Side-chain swaps in a minibinder against an actinomycete protein

The target is a pyridoxamine 5'-phosphate oxidase N-terminal domain-containing protein from Actinomycetes.

Target sequence: MTAPEELRAAKYVLLTTFRRDGSAVSTPVWILPAPGDELAIWTGEDTGKIKRIRRDNRVTLAPCTVRGRVLGETVEATARIGSREQTHWAARRILRKYGLIGLSVLAGSLLKNRRLGGVAVFLTL

Starting binder, 64 residues: SNEEAAFLLFNFGELDYSDEIFDEVLEALKKAKSKKEKKDKLKEIFKKYGGDADDYIDAFVAAQ

Computed backbone of the complex, before any changes:
Amino acid sequence: MTAPEELRAAKYVLLTTFRRDGSAVSTPVWILPAPGDELAIWTGEDTGKIKRIRRDNRVTLAPCTVRGRVLGETVEATARIGSREQTHWAARRILRKYGLIGLSVLAGSLLKNRRLGGVAVFLTL
Amino acid sequence: SNEEAAFLLFNFGELDYSDEIFDEVLEALKKAKSKKEKKDKLKEIFKKYGGDADDYIDAFVAAQ
């Protein structure tokens, strides 16, 4: 299985974004396939990872365990911030695929509060 | 599980990841004896590591 195929099959990936000084910050996130052979995540809008992506859209992805231990090859990707409608699409897909009732309540809170609001990120390998 | 709960705080929260911070969050989730204590411990961790997400933490704990 190729590294992109492995990422498309993964539940969790370790997303690495970069600070201005080039240092890495890594975060385990849910991943799902997106149209056009892209991948997608759904995360909080005002997080450090989103701020870093807006400044520098180069990221890396590796399949990982729920706590972020890497299970496979690290792949370079380009990130872009999704529209409001794309965010709703990603949120619905993640909640349907992985969601529990408690997760839906948390996701609702993220959508009601600008500080905790959700945003989709699309990743091109 | 407490690992899945900790994961959600990283996936949606303002808290950036490290193994050390993940362990600290996990211990807070395991050791807290009440929802109030859980909120207090998590807010302490977020403040220590550069986050300020009181409303997010409140919603997260309420969803537990």

The target's site spans strands bearing Y12, V25 to W30, W42 and T43, helical residues including K49, R52 and L110, and loops around G44 and R67. The binder meets it mainly through helix 1, the following loop and helix 2. All structures and effects on binding here come from computation, not experiment. Each variant is made from and compared with the best design so far, called the reference, and every swap is in the binder.

1. Q: A63, in helix 4, touches target V105. Is A63E expected to increase affinity? A: No, little change is expected, and the reference stays. The glutamate rests against target S104 instead, suggesting that this position tolerates a larger, charged side chain.

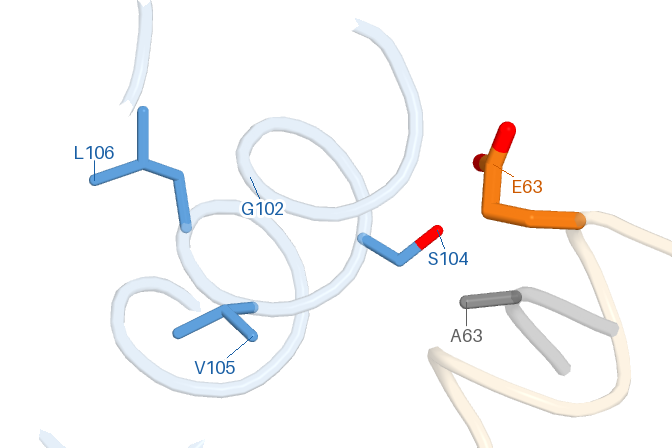
A63E near target S104 and V105, with the old side chain gray, the new one orange and target residues blue. Here and below, any dashes link polar atoms that lie close in one sampled model; the text counts only contacts that most of the models share.

2. Q: F10, in helix 1, hydrogen-bonds through its backbone to target K49. Is binding predicted to be better with F10L? A: No, about the same, so the swap is not kept. Leucine makes no lasting target contact, and the original ring probably adds little to the interface.

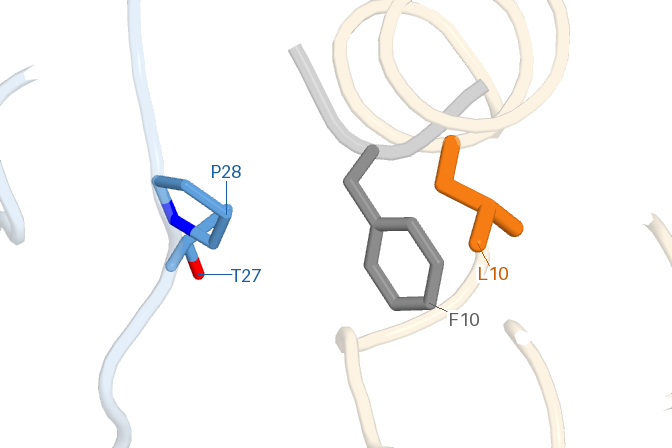
F10L beside target T27 and P28.

3. Q: L8, in helix 1, lies against target W30, while G13 in the following loop grazes target T47 and K49. Is L8F with G13I predicted to strengthen or weaken binding? A: Predicted to weaken it, and both are dropped. F8 reaches target W30, I101, G102 and V105, and I13 only brushes T47. The binder shifts, and its N11 loses hydrogen bonds to the target backbone at W30 and W42. Added bulk at either position could be responsible.

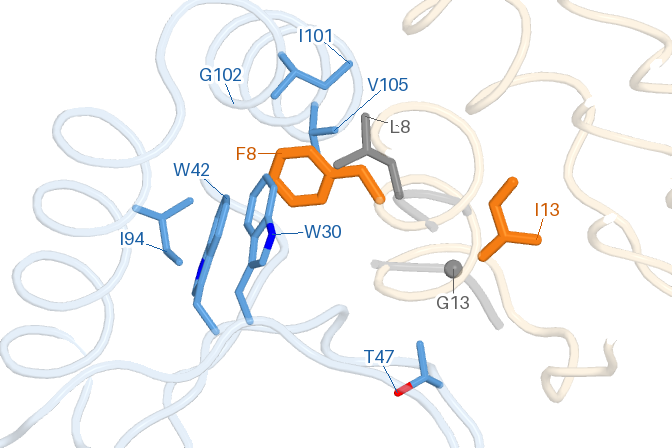
L8F and G13I with target W30, T47, I101 and V105.

4. Q: Y17, in the binder's loop, sits on target S26, T27 and P28 and hydrogen-bonds to the backbone of R67. Is predicted binding enhanced by Y17M? A: No, diminished, so the reference stands. Methionine keeps only the contact with target P28. A flexible chain likely covers this stretch of strand less well than a flat ring.

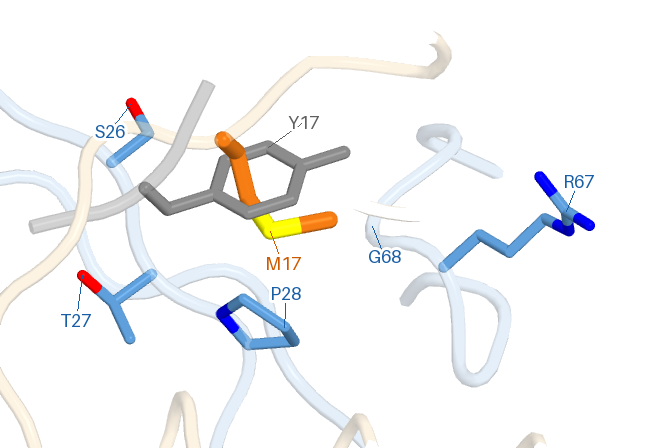
Y17M with target S26, T27, P28 and R67.

5. Q: Y17F removes the hydroxyl from that same tyrosine, which bonds to the target backbone at R67. Before I order it, is it predicted to hurt binding? A: No, it is predicted to help, and this variant becomes the reference. F17 lies against target T27, P28 and R67. Binder N11 moves its hydrogen bonds from target W30 and W42 to P28 and T43, and binder E4 pairs with target K11. Those shifts also accompany the neutral F10L, so the gain more likely comes from a plain ring suiting this patch.

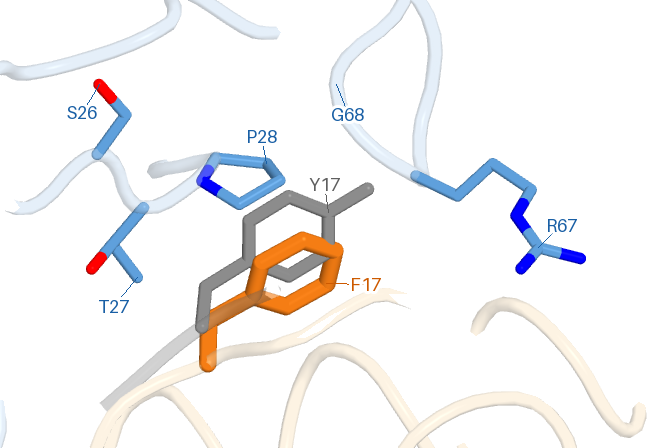
Y17F with target T27, P28 and R67.

6. Q: F12, at the end of helix 1, nestles against target W42, T43 and G44. Is F12S expected to increase affinity? A: No, a large decrease is expected, and F12 stays. Serine hardly reaches the target, and binder N11 loses hydrogen bonds to target P28, T43 and G44. The ring probably both buries nonpolar surface and steadies its neighbor.

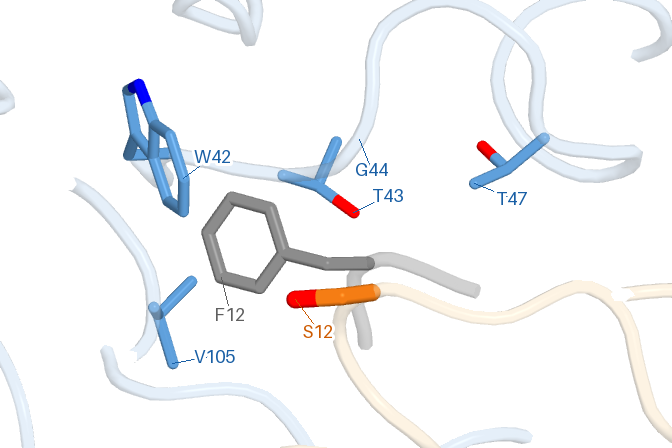
F12S beside target W42, T43 and G44.

7. Q: D19, in helix 2, forms a salt bridge with target R67. Is binding computed to be better with D19F? A: Yes, better, and the swap joins the reference. F19 settles on target G68, while binder E3 gains a salt bridge to R67. Glycine leaves its backbone exposed, which may give the ring a flat place to rest.

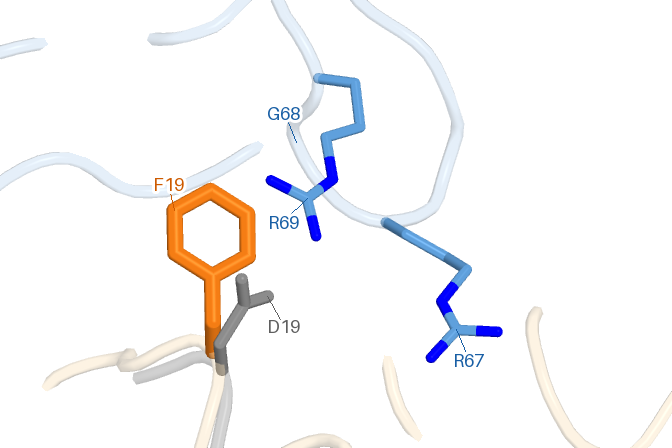
D19F near target R67, G68 and R69.

8. Q: E4, in helix 1, has a salt bridge to target K11, hydrogen-bonds to Y12 and touches I101. F22, in helix 2, leans on target R67. Is E4R with F22D predicted to strengthen or weaken binding? A: Predicted to weaken it greatly, and neither is kept. The binder can no longer be placed reliably. Repulsion from target K11 or lost packing on R67 could contribute, but the effects cannot be separated.

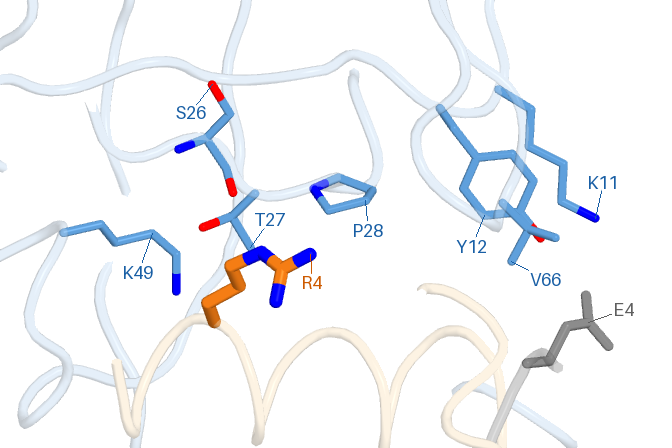
E4R, laid onto the reference's pose, near target K11 and Y12.

9. Q: D16, in the binder's loop, touches target V25 and forms a salt bridge with R52. Is predicted binding enhanced by D16K? A: No, sharply diminished, so D16 remains. No dependable binding arrangement emerges. Lysine would put a positive charge near target R19, K49 and R52, probably turning attraction into repulsion.

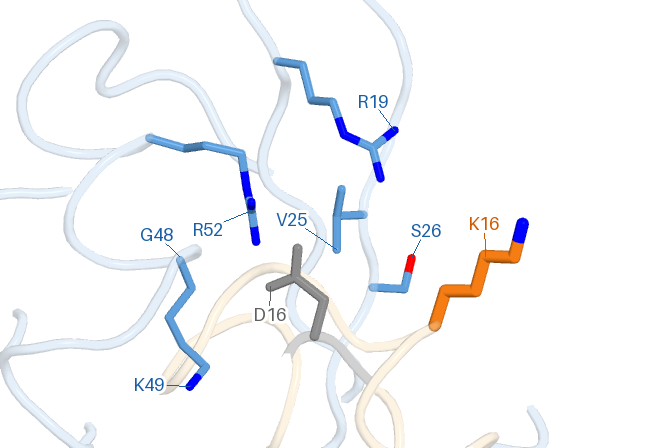
D16K, laid onto the reference's pose, with target R19, V25, K49 and R52.

10. Q: Loop residue G13 skims target T47, and D55, in helix 4, contacts target L111 and K112. Is G13L with D55A expected to hurt binding? A: Yes, predicted binding suffers badly, and both are discarded. L13 still only skims target T47, while A55 keeps K112 but loses L111. These small changes do not explain so large a drop. The loop may need glycine's backbone freedom, though neither swap is tested alone.

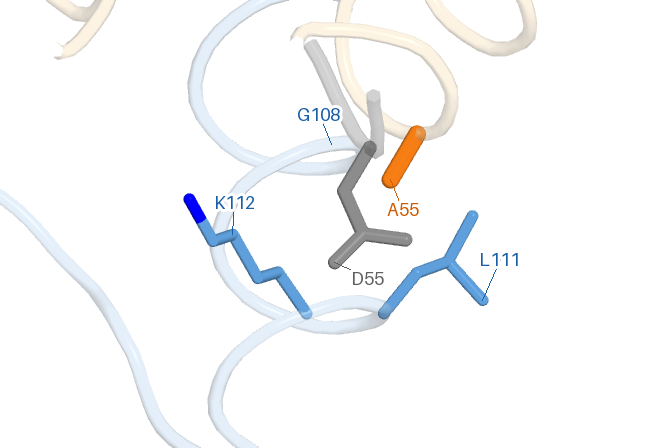
D55A beside target L111 and K112.

11. Q: F7, in helix 1, sits among target Y12, P28, V29, W30 and V66. Loop residue E14 pairs with target K112 but lies against the like-charged D46. Is F7Y with E14G expected to increase affinity? A: No, a large decrease is expected, and the reference holds. Y7 hydrogen-bonds to the backbone of target W30 but loses Y12 and V66, and G14 has no salt bridge and scant contact. Either change could be costly.

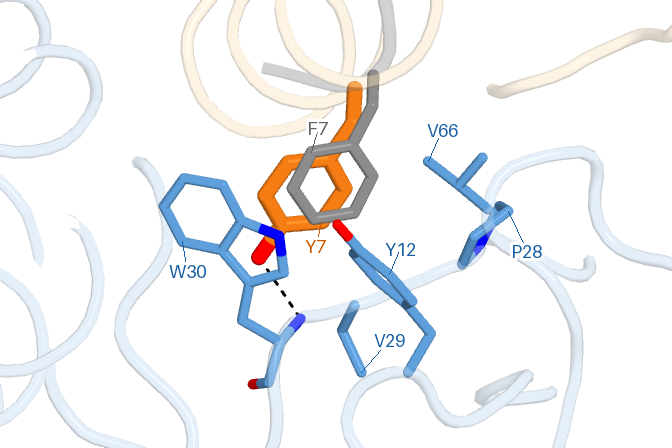
F7Y among target Y12, P28, V29, W30 and V66.

12. Q: Loop residue F17 covers target T27 and P28, and F22, in helix 2, rests on target R67. Is binding predicted to be better with F17L and F22Y? A: No, far worse, and both are set aside. The modelled complex is too uncertain to yield contacts. Losing the ring at position 17 is a plausible cause, given Y17M, but F22Y may share the blame.

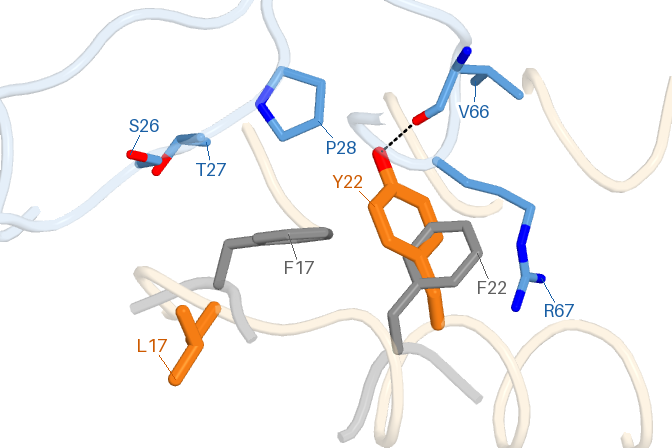
F17L and F22Y, laid onto the reference's pose, with target T27, P28 and R67.

13. Q: N11, in helix 1, touches target V29 and uses its side chain and backbone to hydrogen-bond with P28, T43, G44 and K49. Is N11Y predicted to strengthen or weaken binding? A: Predicted to weaken it severely, so N11 stays. The binder finds no convincing position on the target. Tyrosine is probably too large for a spot where a compact amide fits closely against the target backbone.

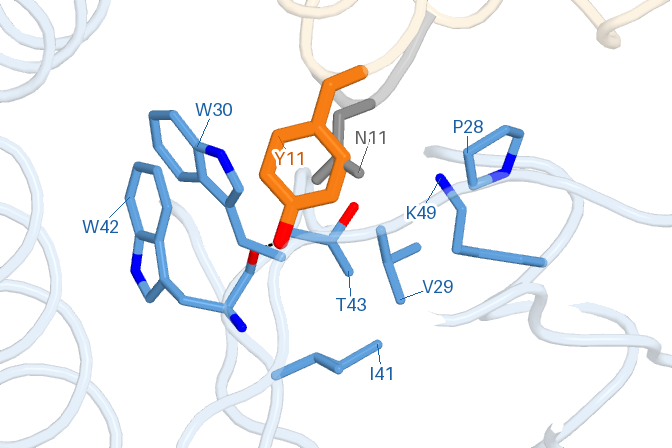
N11Y among target P28, V29, W42, T43 and K49.

14. Q: F22, in helix 2, contacts target R67, and D55, in helix 4, touches target L111 and K112. Is predicted binding enhanced by F22Q with D55F? A: Yes, enhanced, and both enter the reference. Q22 stays against target R67 and adds a hydrogen bond to its backbone, while F55 meets target L110. The new polar bond, the hydrophobic contact or both may account for the gain.

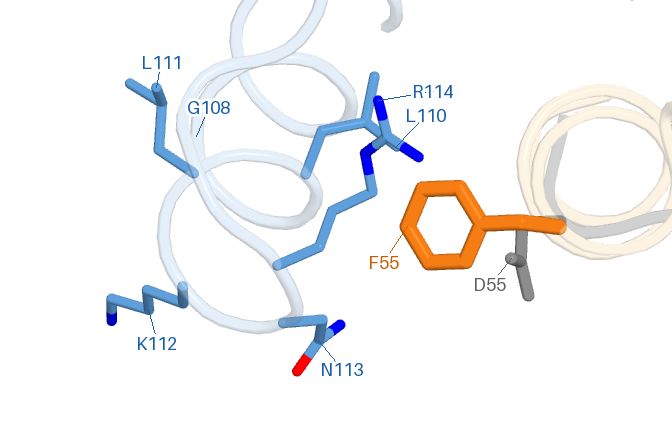
D55F near target L110, L111 and K112.

15. Q: Binder F7 still lies among target Y12, P28, V29, W30 and V66. Before I order F7Y alone, is it predicted to hurt binding? A: Yes, predicted binding suffers greatly, and F7 is retained. Tyrosine again bonds to the backbone of target W30 and loses V66. The bond apparently fails to repay the cost of fitting a hydroxyl into a largely nonpolar pocket. This swap may suffice to explain variant 11, leaving the effect of E14G unknown.

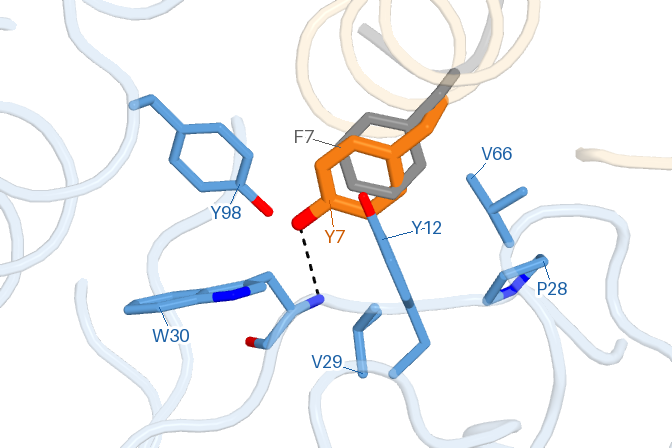
F7Y with target Y12, W30, V66 and Y98.

16. Q: F17, in the binder's loop, rests on target T27 and P28. Is F17Y expected to increase affinity? A: No, a large decrease is expected, and F17 stays. Tyrosine keeps those contacts and regains its hydrogen bond to the backbone of target R67, so the contacts alone do not explain the loss. Stripping water from the hydroxyl may cost more than the bond returns, which would also fit variant 5.

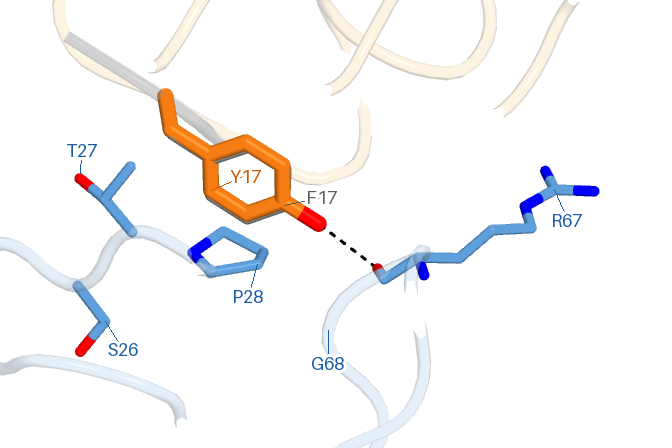
F17Y with target T27, P28 and R67.

The best design is variant 14, which carries Y17F, D19F, F22Q and D55F. It is predicted to bind far better than the starting binder, and its interface is modelled with confidence.

Final sequence: SNEEAAFLLFNFGELDFSFEIQDEVLEALKKAKSKKEKKDKLKEIFKKYGGDADFYIDAFVAAQ

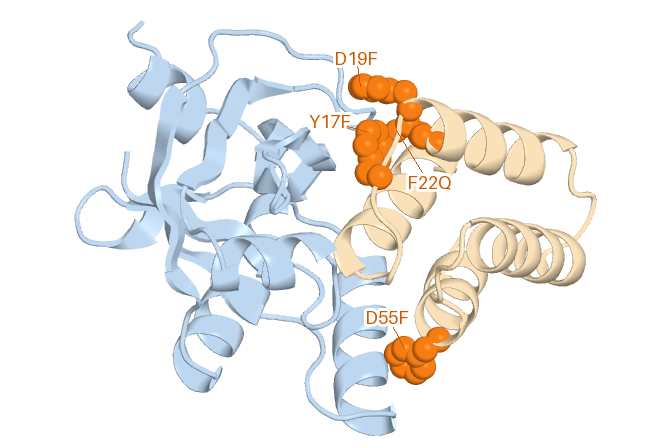
The final complex, with the target pale blue, the binder pale orange and side chains that differ from the start as orange spheres.

The predictions favor a binder with phenylalanines along the target's strands: F7 in the pocket around W30 and V66, F12 against W42 to G44, and F17 on T27 and P28. Among these rings they favor a compact N11, hydrogen-bonded to target T43 and G44, and an acidic D16 facing target R52. Farther out, they prefer F19 on target G68, with binder E3 and D23 supplying salt bridges to R67. Q22 at target R67 and F55 at target L110 are supported only as a pair. Binder positions 10 and 63 tolerate the swaps tried.

The predictions disfavor a ring hydroxyl at binder position 7 or 17, even though it adds a hydrogen bond. They also argue against removing the ring at 12 or 17, placing a bulky ring at 11 or reversing the charge at 16. Keeping binder E4 and G13 is prudent, although the evidence for each comes only from paired swaps.